Client: An arginine stands out among the largely hydrophobic strand residues at this site on a PLAT domain-containing protein from Rhabditida.

The target sequence is: MTEPLIPEPELPASANSSATTTRAGIGSYSIVVRTSAKPDAGTRANVFVQLTGADGQQTDKIRLKCSISHRQKFQAGHSDLFLLVDQVALADIKSVDIWHTKKDAQSWILHSVNVIEHENHMLFRFPCGKRLGGEPGEKTSHVRLEAQGAPLKVFKQYDFH

My starting nanobody is: QVQLQESGGGLVQPGGSLRLSCAASGFTFSNYTVGWVRQAPGEGREWVSASSPILRLIYYADSVKGRFTIARDNVKNTLYLLMDSLKSDDTAVYYCARLDDFFFEFDEEYVYWGQGTQVTVSS

Co-folded model of the target and the binder:
């Protein structure tokens, strides 16, 4: 008595790919990056993130390439949604490093970052409000954000009518 | 100008039900987190539930989970709170509030509030 095993398709590792199935020690995340609504807050620079857990484990440094929520990324007043797959499963997300790579004259006002950890449906919140880059004497286009408050248990909106 | 108008509060017996409504205008309703905050007499404010279309997620406080349901109608620009199995501890003024995402700070710079609607659960 045998049934053929049909292997599950392996999802590509990408910040903006389809949802993935979590394996032991491997996690996936949704990252929502909100650009301030202030005038000229947006950027066309390449933006990168890295998540750090409470035990010091870190995801890869991931370029935020394809926004699921908007065709043009990082416009003033917009929230852009990105998917991170095939990353280390972080038990608790303590901090987010977020940066852009264009230092000269590039300015971005980052309002906040929200991270949804998929396995346990936990939302981690990282307020910012800072300008990254574009100022004379600005020393970094990088910021490390600490989680604000306890993470929140959340539910998919389409599961409730 | 952002406007949020609540309605549907009232006096109800324990175990009863109410539906609160929040009519929103002055912003693109489908792009913002909007939710419900309550404040009982002599208490601080408590986030009850919130709906985020960008995150495609909802939040419920543990105290209301399974009894309250948040619903959003982007055509009518209206947020609802369906309240079942009401208890005396649910007695409060309920406010509709717009957030920038799920940052539950009561700093007026980041949160826009309605005028509130009274819910009283009493036998």
């Amino acid at each position: 008595m045998t049934e053929p095993l049909i292997p599950e398709p392996e999802l590509p590792a990408s910040a903006n790919s389809s949802a993935t199935t979590t394996r032991a020690g491997i996690g996936s995340y949704s990252i929502v990056v909100r650009t301030s609504a202030k005038p000229d807050a947006g950027t066309r620079a390449n933006v990168f993130v890295q998540l750090t857990g409470a035990d010091g484990q870190q995801t890869d440094k991931i370029r935020l390439k394809c926004s699921i929520s908007h065709r043009q990324k990082f416009q003033a007043g917009h929230s852009d949604l990105f998917l991170l797959v095939d990353q280390v499963a972080l038990a608790d997300i303590k901090s987010v490093d977020i940066w852009h790579t264009k230092k000269d004259a590039q300015s971005w006002i980052l309002h906040s970052v929200n991270v949804i950890e998929h396995e346990n449906h936990m939302l981690f919140r990282f307020p910012c409000g800072k300008r990254l880059g574009g100022e004379p004497g600005e020393k970094t286009s990088h910021v490390r954000l600490e989680a604000q408050g306890a993470p929140l248990k959340v539910f998919k909106q389409y599961d409730f009518h | 100008q952002v406007q949020l108008q609540e309605s549907g509060g009232g006096l109800v017996q324990p175990g009863g039900s109410l539906r609160l409504s929040c009519a929103a205008s002055g912003f693109t309703f489908s792009n913002y987190t909007v939710g419900w905050v309550r404040q009982a007499p002599g208490e601080g404010r408590e986030w009850v539930s919130a709906s985020s279309p960008i995150l495609r997620l909802i939040y419920y406080a543990d105290s209301v989970k399974g009894r309250f349901t948040i619903a959003r109608d982007n055509v009518k620009n209206t947020l609802y709170l369906l309240m079942d199995s009401l208890k005396s501890d649910d007695t409060a003024v309920y406010y509709c509030a717009r957030l920038d995402d799920f940052f539950f700070e009561f700093d007026e710079e980041y949160v826009y509030w309605g005028q509130g609607t009274q819910v009283t659960v009493s036998s």

Consultant: That is target R34, numbering each chain sequentially rather than by an antibody scheme. All structures and outcomes here are computed, not measured. Each trial is compared with the reference, the best design so far.

Client: Does R56G impair binding to the target?

Consultant: Yes, predicted binding is impaired. In CDR2, binder R56 lies against target Y158 and makes a backbone hydrogen bond with target Q157. The variant cannot be placed reliably; lost side-chain contact or added flexibility may be responsible.

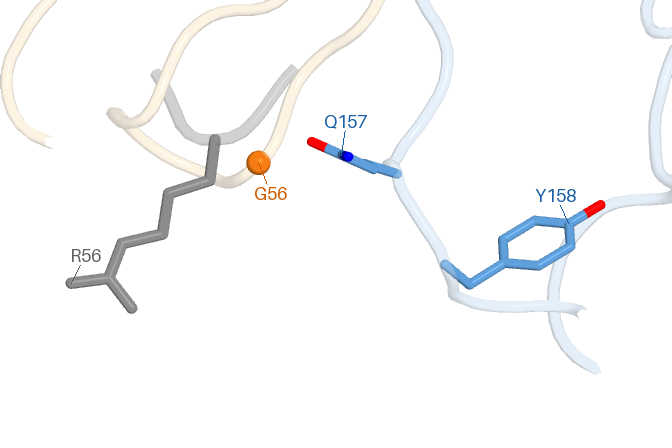
R56G near target Q157 and Y158, with the old side chain gray, the new orange and target residues blue. Here and below, any dashes link polar atoms that lie close in one sampled model; the text counts only contacts that most of the models share.

Client: Judge S51L+L57H: does binding drop?

Consultant: Yes, it is predicted to drop. Binder S51 grazes target Q157, while binder L57 rests on target I116, V154 and K156. Histidine may suit that greasy patch poorly, but the variant's placement is uncertain and neither edit is isolated.

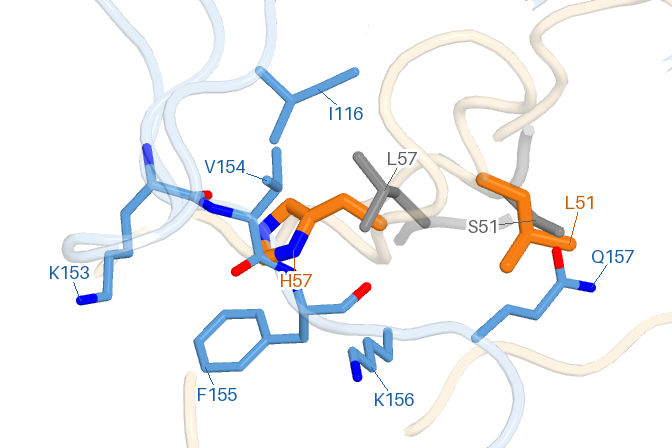
S51L+L57H overlaid on the reference pose, near target I116, V154, K156 and Q157.

Client: Is binding preserved with Y59D?

Consultant: No, predicted binding is greatly reduced. Binder Y59 in CDR2 leans on target L152. No dependable structure emerges, but aspartate would put a small charged group where a ring meets a hydrophobic neighbour.

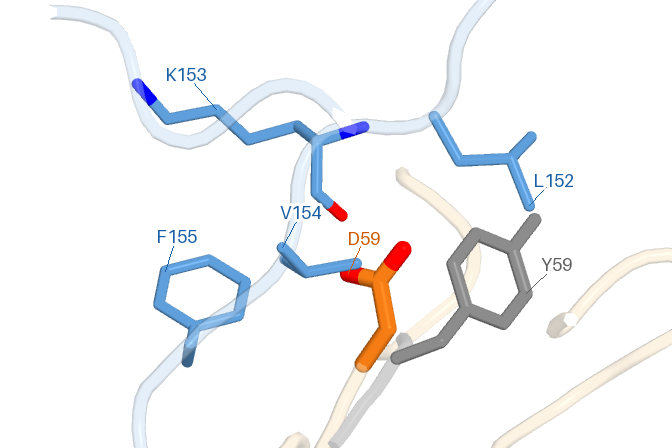
Y59D overlaid on the reference pose, beside target L152 through F155.

Client: True or false: S51Q+D101L would cost some binding.

Consultant: True, some predicted binding is lost. Binder D101 in CDR3 hydrogen-bonds to target N114, which leucine's side chain cannot do. Glutamine also adds bulk near target Q157, and with no settled pose either edit could be responsible.

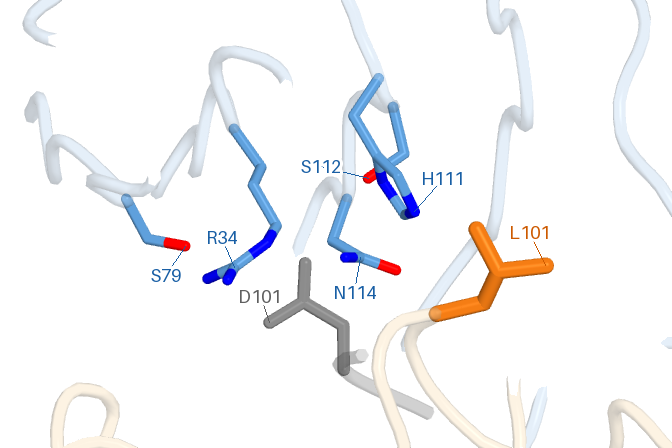
D101L overlaid on the reference pose, near target R34, S79 and N114.

Client: I only have budget for variants that improve binding. Does Y32K+R56Y+D101E qualify?

Consultant: It doesn't; modelled binding goes down. Binder Y32 in CDR1 has no consistent target contact, while the other edits alter the partners of target Y158 and N114. The complex is too uncertain to apportion blame.

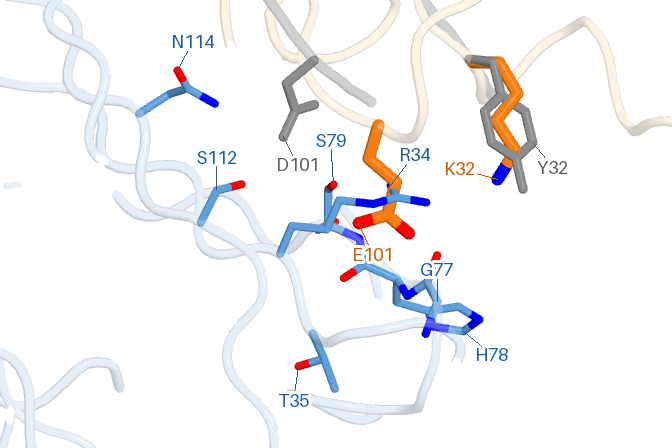
D101E and Y32K overlaid on the reference pose, with target R34, S79 and N114.

Client: Does D100Q impair binding?

Consultant: No, it greatly improves predicted binding and becomes the reference. Binder D100 in CDR3 forms a salt bridge with target R34, which glutamine only brushes. The binder shifts: its F102 leaves target L123 for S69 and S79, its A71 reaches target F160, and its L57 leaves target K156. Giving up that bridge may allow a better overall fit.

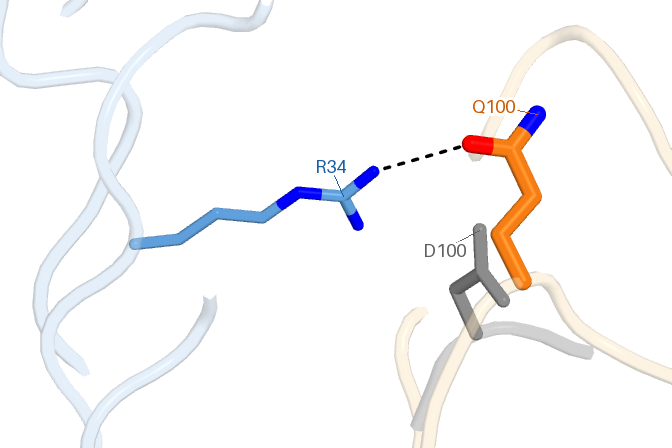
D100Q beside target R34, with the old binder overlaid on the new pose.

Client: Judge S51I+R56G: does binding drop?

Consultant: Yes, computed binding drops. Binder S51 now hydrogen-bonds to target Q157, and binder R56 forms a salt bridge with target D159. The edits remove both interactions, either of which may matter, while G56 keeps the backbone bond.

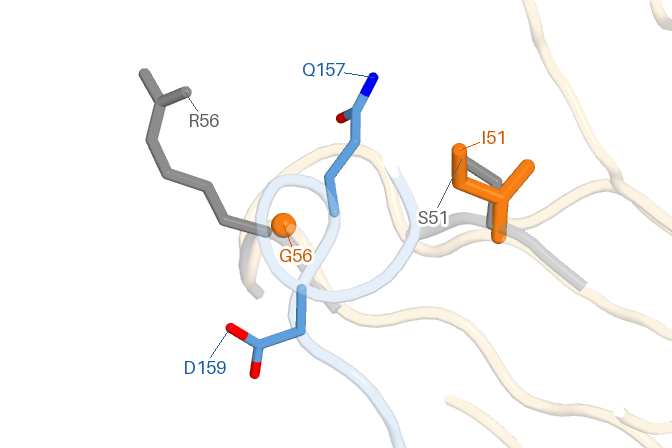
S51I+R56G near target Q157 and D159.

Client: Is binding preserved with F104P?

Consultant: No, it is predicted to fall sharply. Binder F104 in CDR3 covers target L123 and V154. The variant has no reliable placement, but proline plausibly sacrifices that hydrophobic cover and constrains the loop.

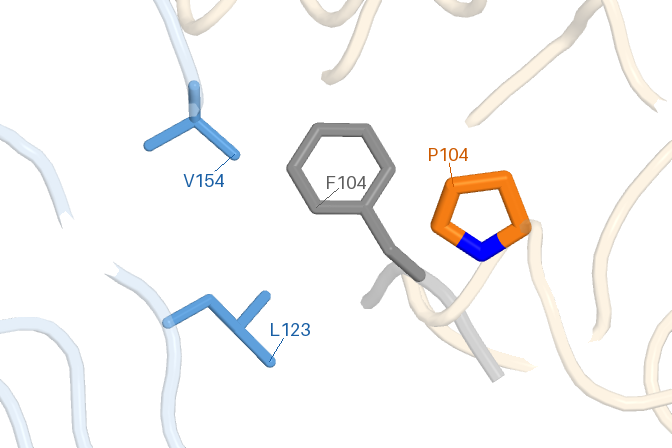
F104P overlaid on the reference pose, by target L123 and V154.

Client: True or false: R56D would cost some binding.

Consultant: True, some modelled binding is lost. The backbone bond to target Q157 survives, but the bridge to target D159 goes, and the like charges may repel.

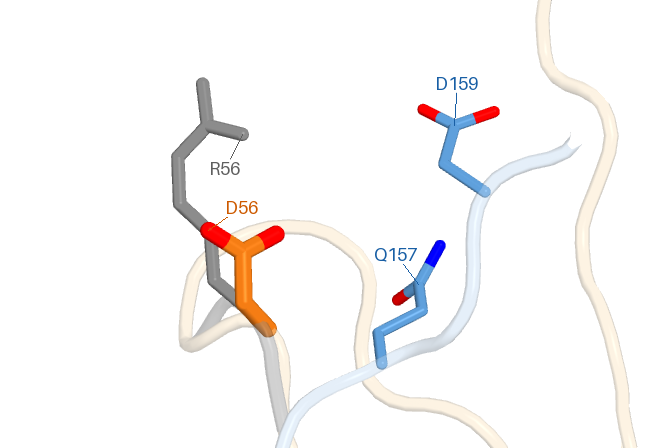
R56D near target Q157 and D159.

Client: Does R56Y qualify for my budget?

Consultant: It doesn't; predicted binding goes down. Tyrosine keeps the backbone bond but loses the bridge, and binder L55 leaves target I116. A new hydrogen bond from binder E105 to target N114 apparently cannot compensate.

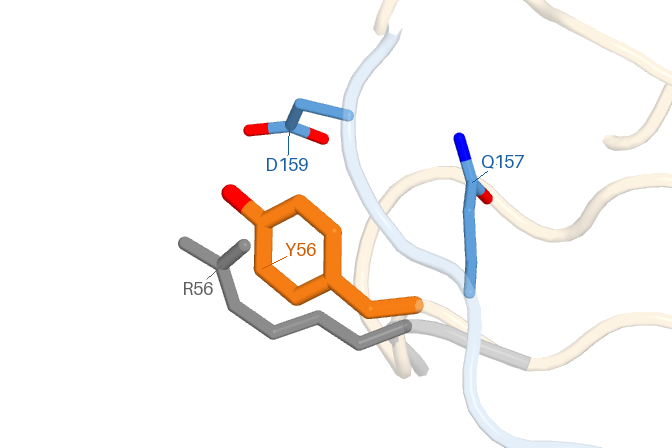
R56Y near target Q157 and D159.

Client: Does S52N impair binding?

Consultant: Yes, predicted binding is severely impaired. Binder S52 in CDR2 hardly touches target Q157, and the variant cannot be positioned confidently. The contacts don't explain so large an effect.

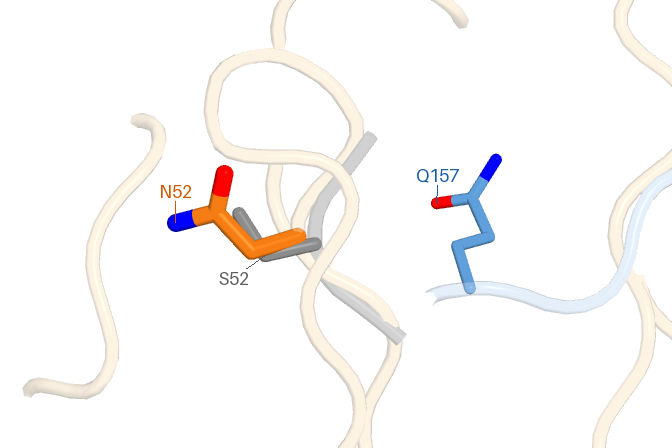
S52N beside target Q157.

Client: Judge L55Y+L57S: does binding drop?

Consultant: Yes, computed binding drops steeply. These CDR2 leucines together cover target L81, I116 and V154. Tyrosine may crowd the patch or serine leave it bare; the edits are not separated, and the resulting pose is uncertain.

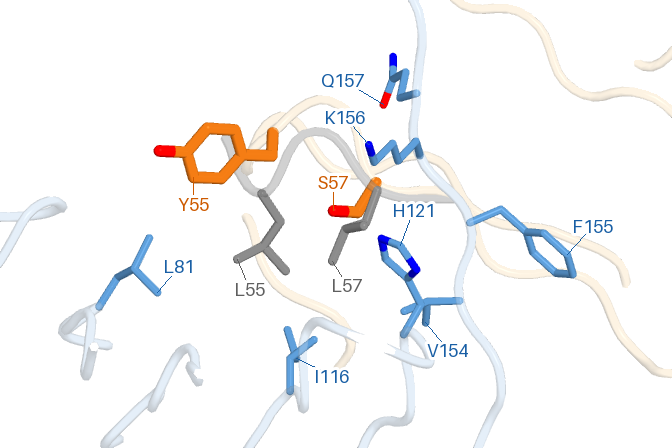
L55Y+L57S overlaid on the reference pose, near target L81, I116 and V154.

Client: Is binding preserved with R56H?

Consultant: No, predicted binding is reduced. Mostly neutral histidine keeps the backbone bond without bridging to target D159. Binder E105 gains hydrogen bonds to target S112 and N114, but binder L55 loses target I116, much as with tyrosine.

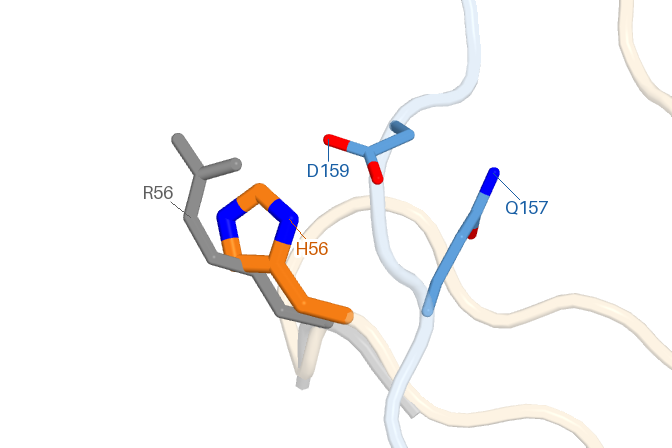
R56H near target Q157 and D159.

Client: True or false: S30N+E105D would cost some binding.

Consultant: False; it gains predicted binding, and both edits join D100Q in the reference. Binder position 30 in CDR1 has no steady contact either way. Binder E105 skims target R34, H111, S112 and N114, and the shorter aspartate only H111. The pose shifts and binder D101 settles against target S79, which may help, though neither edit can be credited alone.

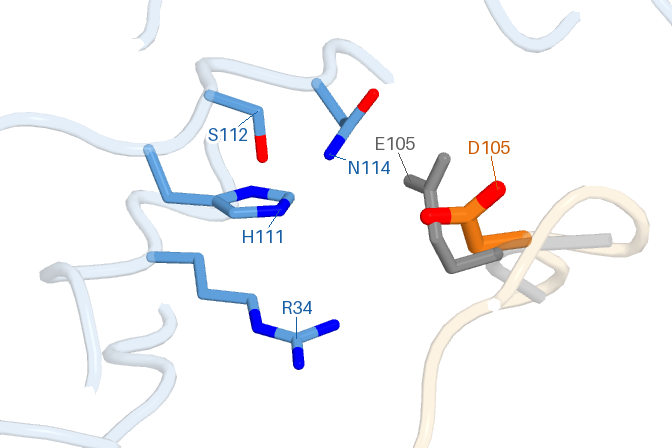
E105D near target R34, H111, S112 and N114.

Client: Does F102M qualify for my budget?

Consultant: It doesn't; modelled binding goes far down. Binder F102 nestles among target V32, S69, S79 and L81, whereas methionine merely grazes R34 and S79. The shifted binder gains contacts through I54, L57 and Y59, but its L55 loses target I116 and its D101 loses target S79. The broad ring probably anchors CDR3.

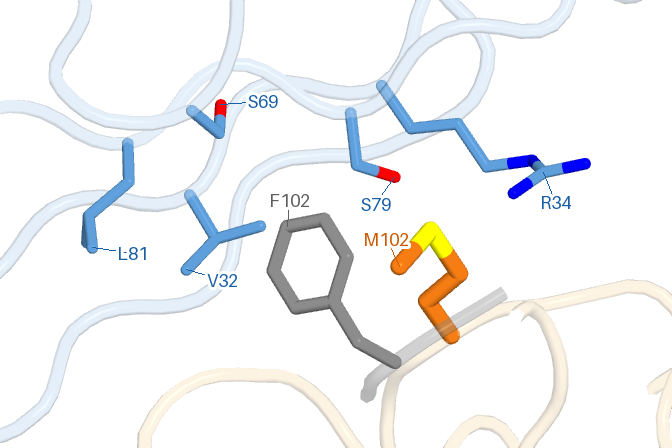
F102M among target V32, R34, S69, S79 and L81.

Client: Does R56G+F103M+D105E impair binding?

Consultant: No, it improves predicted binding and becomes the reference. Binder G56 gives up the bridge to target D159 but keeps the backbone bond. Binder M103 touches target V32, N114, I116 and L123, as phenylalanine does. In a shifted pose, the restored binder E105 bridges to target R34 and hydrogen-bonds to S112 and N114, while binder Y59 regains target L152. These gains may outweigh a cost from R56G, which is unfavourable alone in the starting design, but no edit is isolated here.

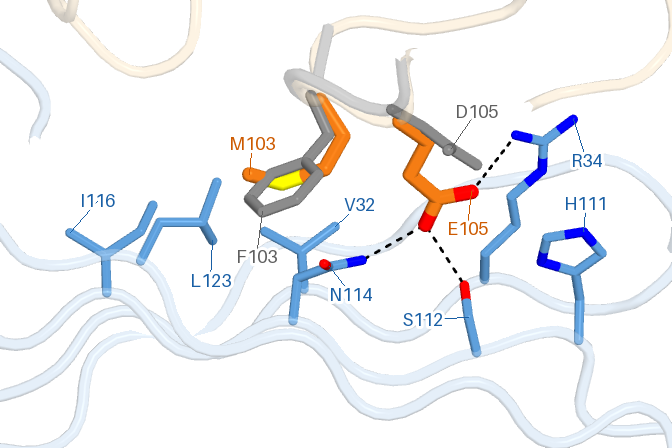
F103M and D105E near target V32, R34, S112, N114, I116 and L123.

Client: Which design is best overall?

Consultant: This last one, which carries S30N+R56G+D100Q+F103M relative to the start. It is predicted to bind far better than the start, with a confidently modelled interface.

Its sequence is: QVQLQESGGGLVQPGGSLRLSCAASGFTFNNYTVGWVRQAPGEGREWVSASSPILGLIYYADSVKGRFTIARDNVKNTLYLLMDSLKSDDTAVYYCARLQDFMFEFDEEYVYWGQGTQVTVSS

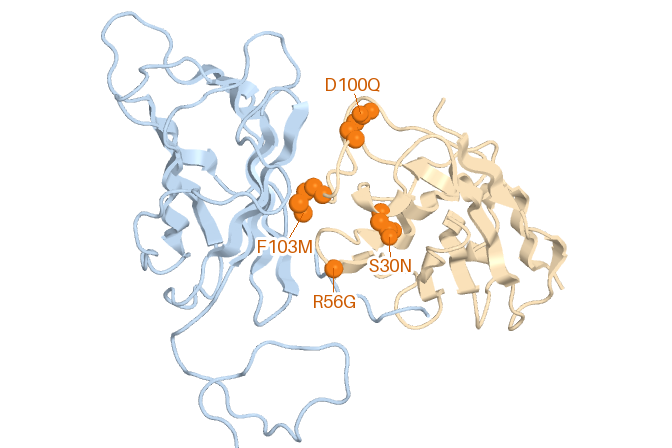
The final complex, with the target pale blue, the binder pale orange and side chains that differ from the start as orange spheres.

Client: What does this target want from a binder?

Consultant: The predictions favor a CDR2 whose backbone pairs with target Q157 and F155 through binder positions 56 and 58. Around it, they favor leucines at 55 and 57 over target L81, I116 and V154, tyrosine at 59 against target L152, and small serines at 51 and 52. The evidence for 51, 55 and 57 comes only from combined edits. At 56, arginine beats every single replacement tried, although glycine is tolerated in the best combination.

In CDR3, they favor phenylalanines at 102 and 104, with a hydrophobic residue between them, covering target V32, L81, I116, L123 and V154. Binder D101, E105 and E108 supply acidic partners for target R34, yet position 100 does better as neutral glutamine, so a salt bridge is not always worth keeping. Avoid aspartate at binder 59, asparagine at 52, methionine at 102 and proline at 104, each of which carries a large predicted cost alone.